The target was coiled-coil-helix-coiled-coil-helix domain-containing protein 7, from Theria, and the binder was a nanobody of 115 residues. The shown target sequence may be one domain of the protein.

Target sequence: MRCETHAANLIRLYVMFPSKKTTRMPMVTRRLRDPDINPCLSESDASTRCMDENNYDRESCSTYFLKYKNCRKFWNSIMIQRRQNGVKPSMPTAAERDEILGAMGKMPY

Starting nanobody: QVQLVESGGGLVQAGGSLRLSCAASGFTHSNAIVAWYRQAPGKEREWVAAILLSIGITKYADSVKGRFTISRDNAKNTVYLQMNSLKPEDTAVYYCYVFSKSGYWGQGTQVTVSA

The predicted pose of the binder on its target:
Amino acid sequence: MRCETHAANLIRLYVMFPSKKTTRMPMVTRRLRDPDINPCLSESDASTRCMDENNYDRESCSTYFLKYKNCRKFWNSIMIQRRQNGVKPSMPTAAERDEILGAMGKMPY
Amino acid sequence: QVQLVESGGGLVQAGGSLRLSCAASGFTHSNAIVAWYRQAPGKEREWVAAILLSIGITKYADSVKGRFTISRDNAKNTVYLQMNSLKPEDTAVYYCYVFSKSGYWGQGTQVTVSA
């Protein structure tokens, strides 16, 4: 899952050529920012902000990268199981994820 | 429609054990989350334990970790909360919460632990 416009994560070139083939680029950008499709937007944004604030020193931001990785691992595992069981959508929506995290009681990532 | 039937509450002496059951129907068991909450008189409802049935992850509140175990019986579509080494502080109404596509609460079952 996962995929970026003129922001720091920079799918900046994807809107330059408005042909029928470029509709894929705007849709990819919309999917990256759609909270119902991308479960780890907050973690991704936190990693980006850490890098921006720390002169792009990756070691200073390692905990944010780890949290993002664990977020993806957790939700991808659930998506795979839901897909196997025919549940739609296979990736839980933002509202479903809020319910799951609330009921877990402790952050699982 | 999802229906929840809670059972297994009762009166027990401190140090004793009880097993609560949450039997559910009308949902896909393999993709639900089941959580136990409790509410003591005059207190807010507090989270106790959860199991995410799709991948088998369990979590426990610190106050019950090591004493309580959440488990499931797929054949009976039932989730259990085994409560060991019970303390008077565990006295509460225990509620089952199930989320699949919608969230549902059970009616609650009373647990009373005497000193």

The site posed a mixed chemical problem. Its middle was greasy, with the target's F74, I78, I100, A103 and M104 lying on helices, but charge surrounded it: E96 and E99 on one side, K106 on another, R82 close by. A binder had to bury hydrophobic side chains without stranding a charge or wasting a polar group.

The starting nanobody met the greasy middle with I33, A35, A50, L52 and I57, while F99 covered the target's E96, E99 and I100. Y97 hydrogen-bonded to the target's E99. At the far edge, W47 hydrogen-bonded to the backbone of the target's A103, the backbone of Y60 bonded to K106, and D62 formed a salt bridge with K106. Every structure and binding effect described here was computed; none was measured at the bench.

## Mutant 1: S30N and I33E

Two CDR1 replacements came together. The binder's S30 had hydrogen-bonded to the target's N85, and I33 had sat against I100, A103 and M104. The pair was far inferior to the parent by the score, so the parent stayed. The model gave no trustworthy placement for either new side chain. A likely reason was the charge of E33, poorly suited to a greasy pocket, though S30N was not tested separately.

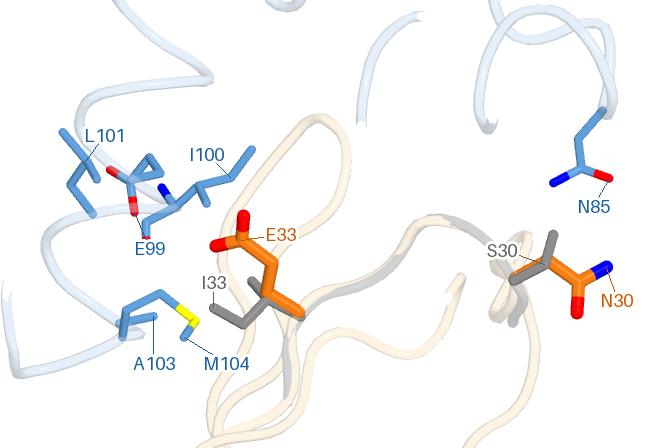
S30N and I33E near the target's N85, E99, I100, L101, A103 and M104, modelled on the earlier pose (old side chains gray, new ones orange, target blue). In every panel, a dashed line is a polar contact in that particular model; only those that persist from model to model count as bonds in the text.

## Mutant 2: Y97L

This single CDR3 replacement removed a tyrosine that had hydrogen-bonded to the target's E99 and rested on A103. It was predicted to destabilize the complex, and the parent was kept. L97 held no steady contact with the target. F99 now reached A103, but W47 lost its hydrogen bond to that residue's backbone. Leucine cannot hydrogen-bond through its side chain, which probably contributed.

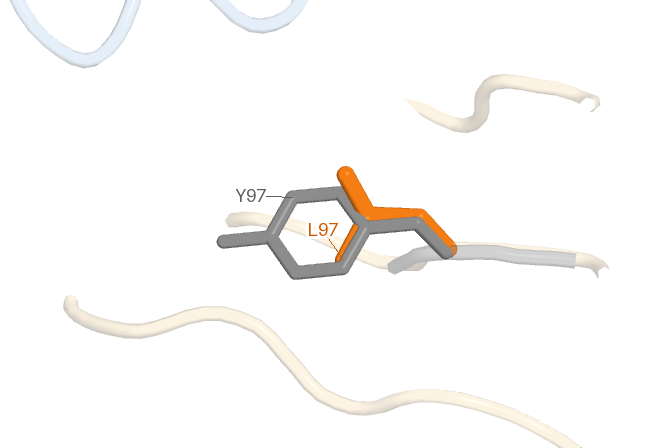
Y97L, with the old binder laid onto the new pose and no target residue close enough to be drawn.

## Mutant 3: A50I and I57Q

Both replacements lay in CDR2. A50 had touched the target's M104, and I57 had covered F74 and M104. The calculation strongly disfavored the pair, leaving the parent in place. Neither new residue could be placed with confidence. The polar amide of Q57 may have fitted badly beside F74 and M104, and I50 was bulkier than alanine; the two effects could not be separated.

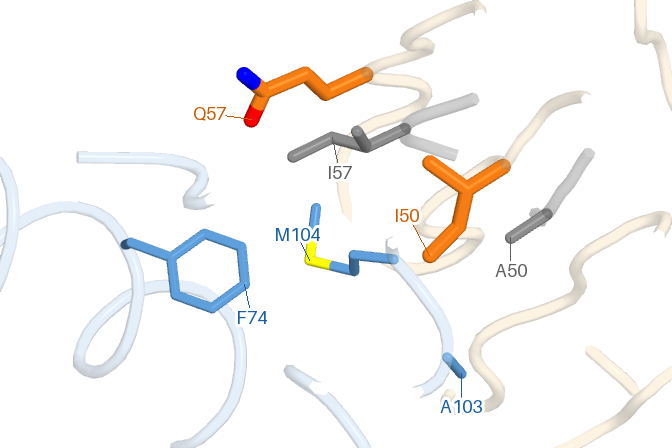
A50I and I57Q near the target's F74, A103 and M104.

## Mutant 4: L52I and F99I

Here the CDR2 residue L52, which had packed against the target's F74 and I78, changed along with the CDR3 residue F99, which had covered E96, E99 and I100. The modelled interface deteriorated greatly, and the parent was retained. I52 touched F74 and M104 instead of I78, while I99 kept E99 and I100 but lost E96. The binder's K65 also came near the like-charged K106. Isoleucine's smaller surface at position 99 may have mattered, but these modest shifts did not fully explain so large a loss.

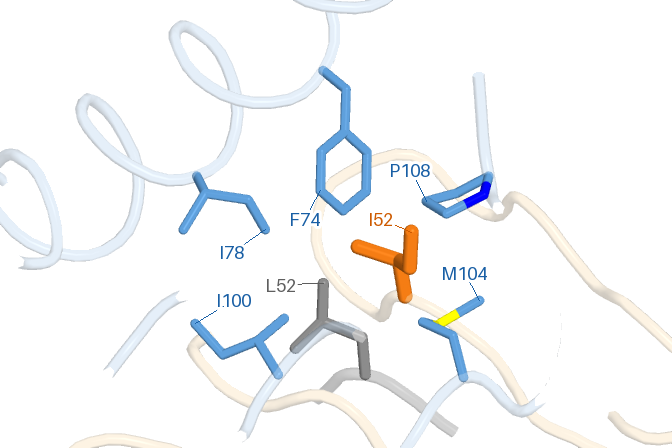
L52I near the target's F74, I78, I100, M104 and P108.

## Mutant 5: Y97D

Position 97 was revisited with an acid in place of the tyrosine that had bonded to the target's E99 and touched A103. The replacement was predicted to be strongly deleterious, so the parent did not change. No reliable position emerged for D97. Repulsion between two negative charges, D97 and the target's E99, was the simplest inference.

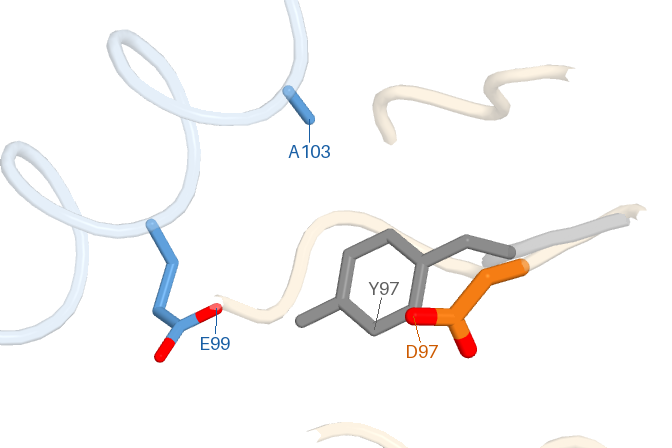
Y97D near the target's E99 and A103, modelled on the earlier pose.

## Mutant 6: S54D and S100G

S54, in CDR2, had rested against the target's Q81; S100, in CDR3, had only grazed E96. By the score, the double mutant was far inferior, and the parent was kept. Neither D54 nor G100 had a dependable modelled position. The contacts did not explain the result: S100 had contributed little, and nothing showed which replacement did the harm.

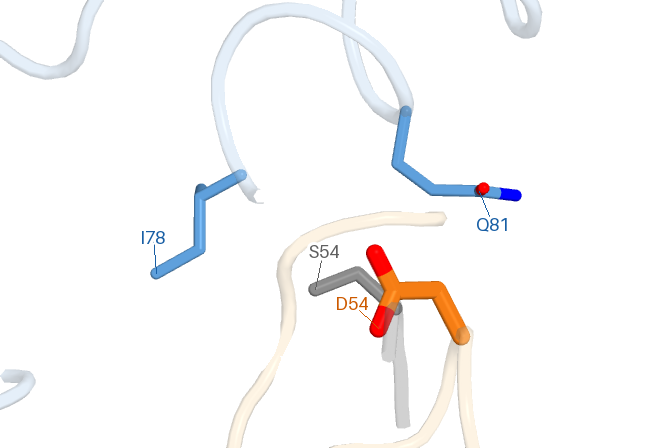
S54D near the target's I78 and Q81, modelled on the earlier pose.

## Mutant 7: Y97F

This replacement kept the aromatic ring at position 97 and removed only its hydroxyl, the group that had allowed a side-chain hydrogen bond to the target's E99. The ring had also touched A103. The calculation disfavored the change by a wide margin, and the parent remained. F97 could not be placed confidently. An aromatic ring alone apparently did not suffice, consistent with a need for the hydroxyl beside E99.

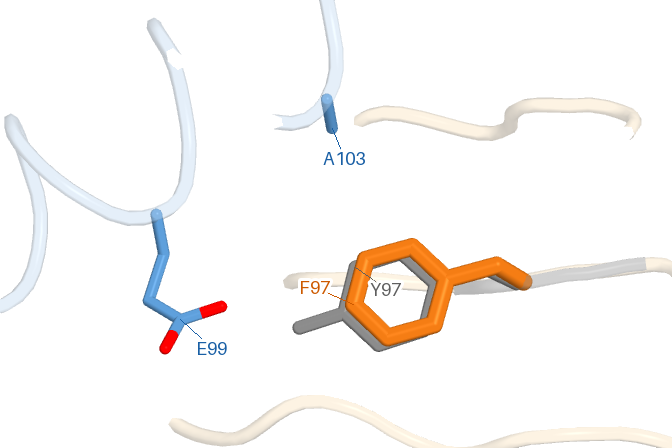
Y97F near the target's E99 and A103, modelled on the earlier pose.

## Mutant 8: I33L and Y97F

Y97F returned, now joined by I33L in CDR1. I33 had packed against the target's I100, A103 and M104; Y97 had bonded to E99 and touched A103. Together they were predicted to destabilize the complex severely, so the parent stood. Confidence was lacking at both positions. Since Y97F alone had already fared far worse against this parent, loss of the hydroxyl was a sufficient explanation, and I33L could not be judged.

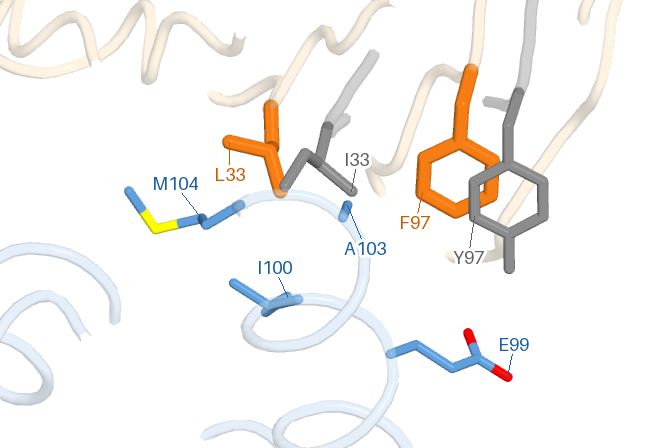
I33L and Y97F near the target's E99, I100, A103 and M104.

## Mutant 9: N31Y and A50V

N31, in CDR1, had made only marginal contact with the target's R82 and V87, whereas A50 had packed against M104. The modelled interface deteriorated sharply with both replacements, and the parent was retained. Y31 and V50 both lacked a credible placement. Each was larger than the residue it replaced, so crowding was plausible, but its location was unresolved.

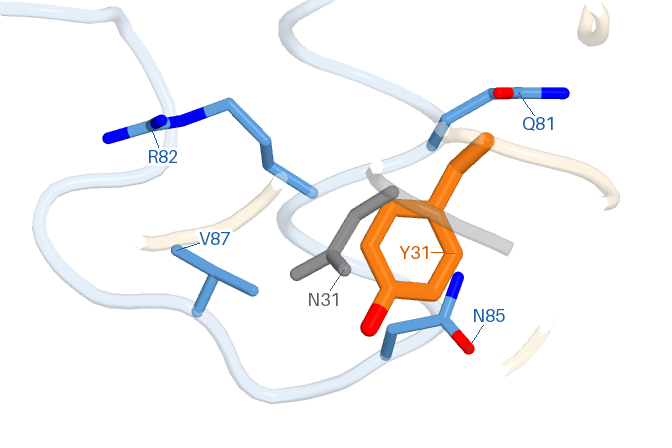
N31Y near the target's Q81, R82, N85 and V87.

## Mutant 10: I55V and F99Y

I55, in CDR2, had touched the target's S77, and F99 had covered E96, E99 and I100. This pair was far inferior by the score and was not carried forward. V55 still met S77, and Y99 still met E99 and I100, but contact with E96 disappeared, as did the hydrogen bond from Y97 to E99. The added hydroxyl at position 99 may have disturbed that neighboring bond, although I55V was changed too.

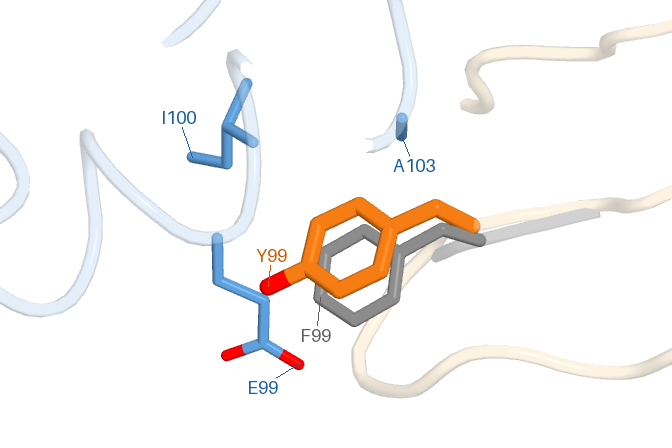
F99Y near the target's E99, I100 and A103, with the old binder laid onto the new pose.

## Mutant 11: S30R and I55L

S30 had hydrogen-bonded to the target's N85, and I55 had packed against S77. The double mutant was superior to the parent by the score and became the new parent. R30 only skimmed N85, without the old hydrogen bond, while L55 kept S77 and added F74. K65 also sat near the like-charged K106. The extra hydrophobic contact with F74 was a reasonable explanation, but R30's share remained unknown.

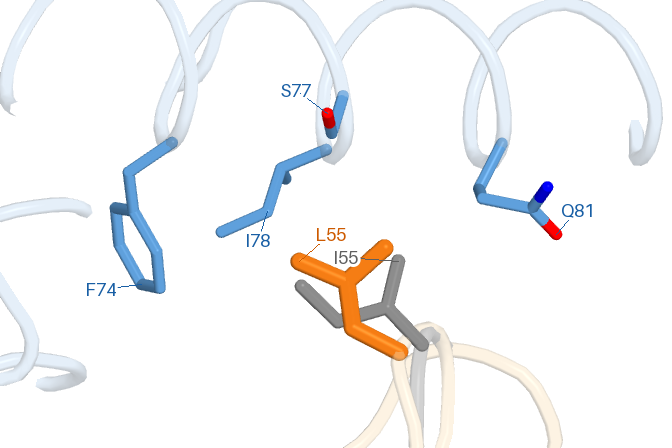
I55L near the target's F74, S77, I78 and Q81.

## Mutant 12: L55E and Y97F

Starting from the new parent, L55, which touched the target's F74 and S77, became glutamate, and Y97, still bonded to E99 and packed against A103, became phenylalanine. The pair was predicted to be highly deleterious, so the parent was unchanged. Neither residue was placed reliably. A charge at position 55 suited F74 poorly, but Y97F had failed alone in the earlier parent, so L55E could not be singled out.

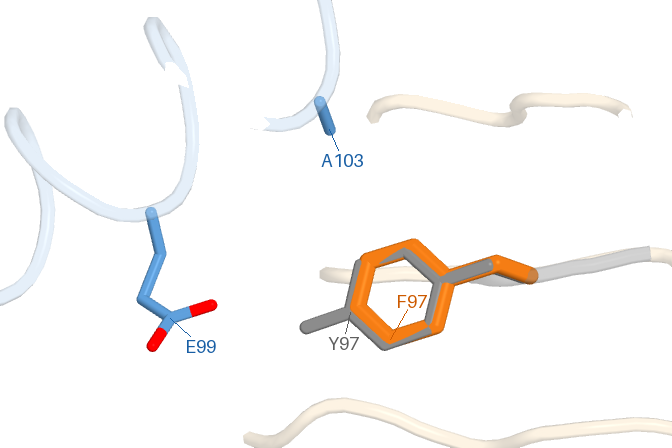
Y97F near the target's E99 and A103, modelled on the earlier pose.

## Mutant 13: N31L and I33N

In this parent, N31 packed against the target's R82 and N85 and hydrogen-bonded to N85; I33 covered I100, A103 and M104. Exchanging their polar and greasy characters was disfavored by the calculation, and the parent was kept. The binder adopted a different pose, in which neither L31 nor N33 held a steady contact. The swap probably mismatched polarity at both positions.

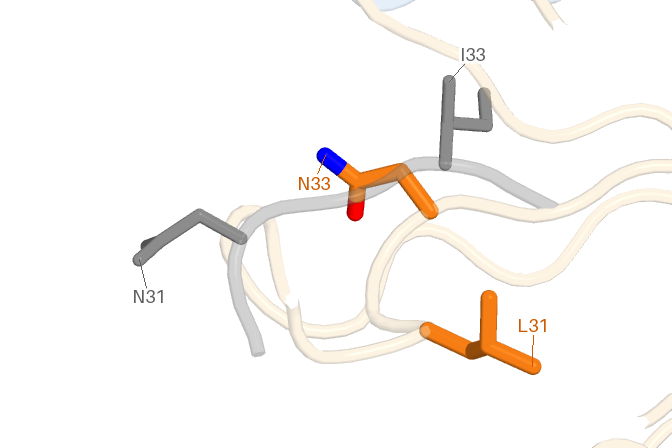
N31L and I33N, with the old binder laid onto the new pose and no target residue close enough to be drawn.

## Mutant 14: A50G

This replacement removed only the methyl group of A50, which had packed against the target's M104. The mutant was inferior by the score, and the parent remained. G50 made only faint contact with A103 and M104, and K59 no longer touched P108. Loss of the small hydrophobic methyl was the likely cause.

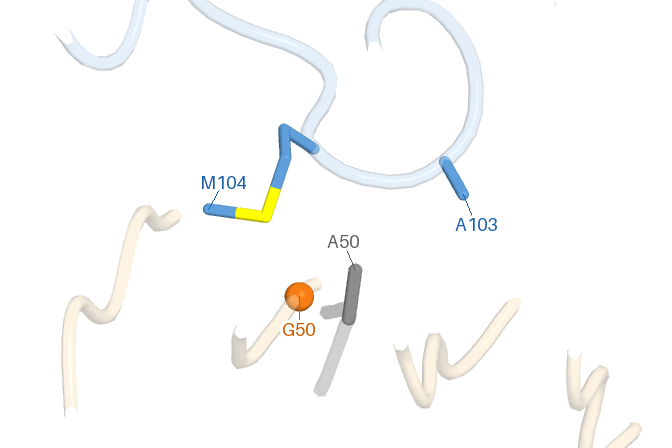
A50G near the target's A103 and M104.

## Mutant 15: I33T and L55G

I33 had packed against the target's I100, A103 and M104, and L55 against F74 and S77. Replacing both was predicted to destabilize the complex greatly, so the parent stayed. No convincing placement was found for T33 or G55. Together they gave up hydrophobic surface at two greasy contacts, a plausible joint cause.

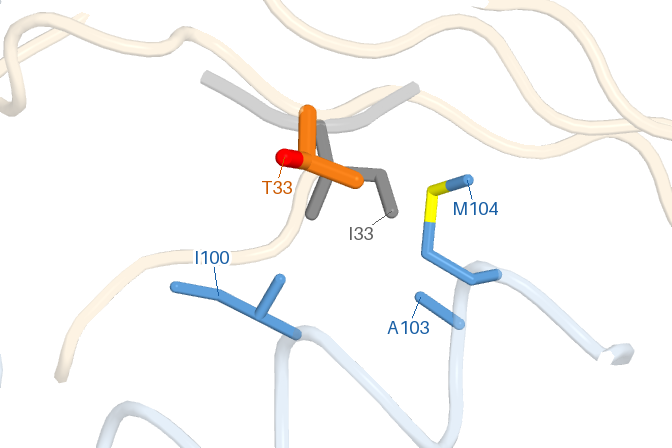
I33T near the target's I100, A103 and M104, modelled on the earlier pose.

## Mutant 16: I33V

This time position 33 changed alone, from isoleucine to the slightly smaller valine. I33 had touched the target's I100, A103 and M104. The modelled interface improved, and I33V was carried forward as the new parent. V33 kept all three contacts. Around it, N31 gained a backbone hydrogen bond to Q81 but left R82; S54 hydrogen-bonded to S77; L52 gained M104; L55 lost F74 and I57 lost M104. Valine evidently remained greasy enough, but these mixed changes did not pinpoint the source of the gain.

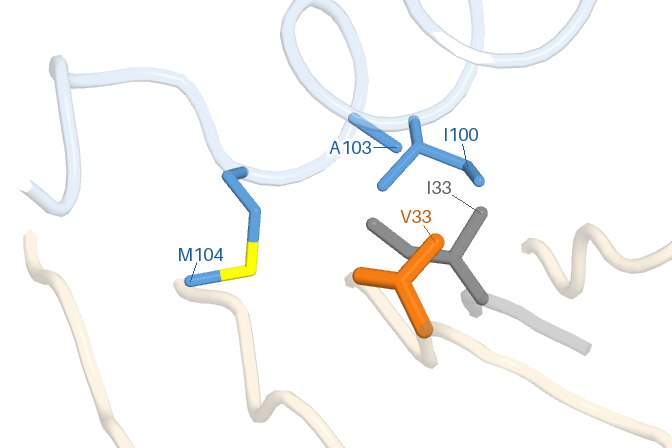
I33V near the target's I100, A103 and M104.

## Mutant 17: N31A and I57L

N31 now hydrogen-bonded through its backbone to the target's Q81, and I57 packed against F74. Replacing both was predicted to be beneficial, and the double mutant became the parent. A31 scarcely met Q81, and the backbone bond was gone, whereas L57 kept F74 and regained M104. That added hydrophobic contact may have outweighed the lost bond, though the replacements were not separated.

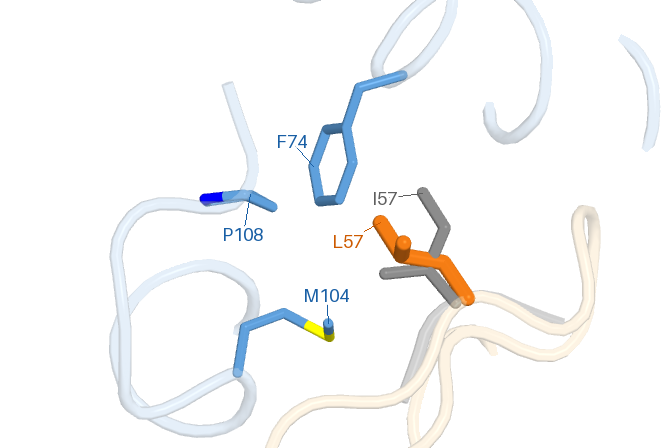
I57L near the target's F74, M104 and P108.

## The final nanobody

The last parent was the overall best, far superior to the starting nanobody by the score. It carried S30R, N31A, I33V, I55L and I57L.

Final nanobody: QVQLVESGGGLVQAGGSLRLSCAASGFTHRAAVVAWYRQAPGKEREWVAAILLSLGLTKYADSVKGRFTISRDNAKNTVYLQMNSLKPEDTAVYYCYVFSKSGYWGQGTQVTVSA

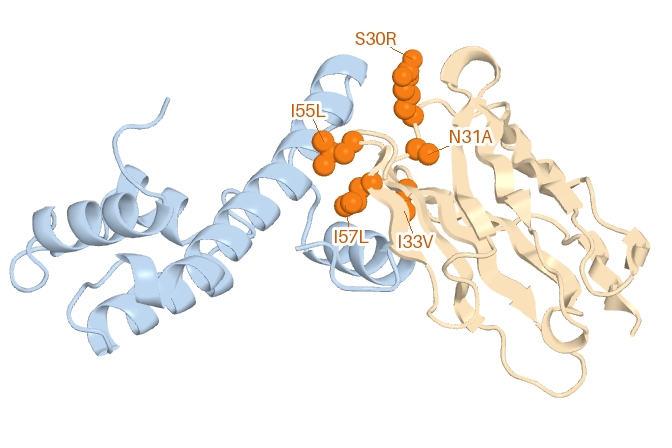
The whole final complex, with the target pale blue, the binder pale orange and the side chains changed from the start shown as orange spheres.

## What this target wanted from a binder

The predictions favored a compact hydrophobic face against the target's F74, I78, I100, A103 and M104. At position 33, valine was the clearest improvement; glutamate, asparagine and threonine all appeared in losing pairs, and leucine was never fairly tested. Position 50 favored alanine: glycine alone was worse, and the larger valine and isoleucine failed in company. Leucine at 55 and 57 appeared in winning pairs, so both were good choices with shared credit. L52 and F99 were best left alone, with the caution that their replacements were only tested in pairs.

Y97 gave the firmest lesson. Leucine, aspartate and phenylalanine each failed alone, which favored keeping a tyrosine able to hydrogen-bond to the target's E99. At the rim, R30 and A31 were acceptable in winning pairs, but neither was proven helpful by itself. W47, Y60 and D62 were never varied; their modelled bonds to A103 and K106 argued for keeping them, as did K101's salt bridge with E96 in the final complex. The main things to avoid were acids facing E99 or the greasy center, polar replacements at 33, and added bulk at 50.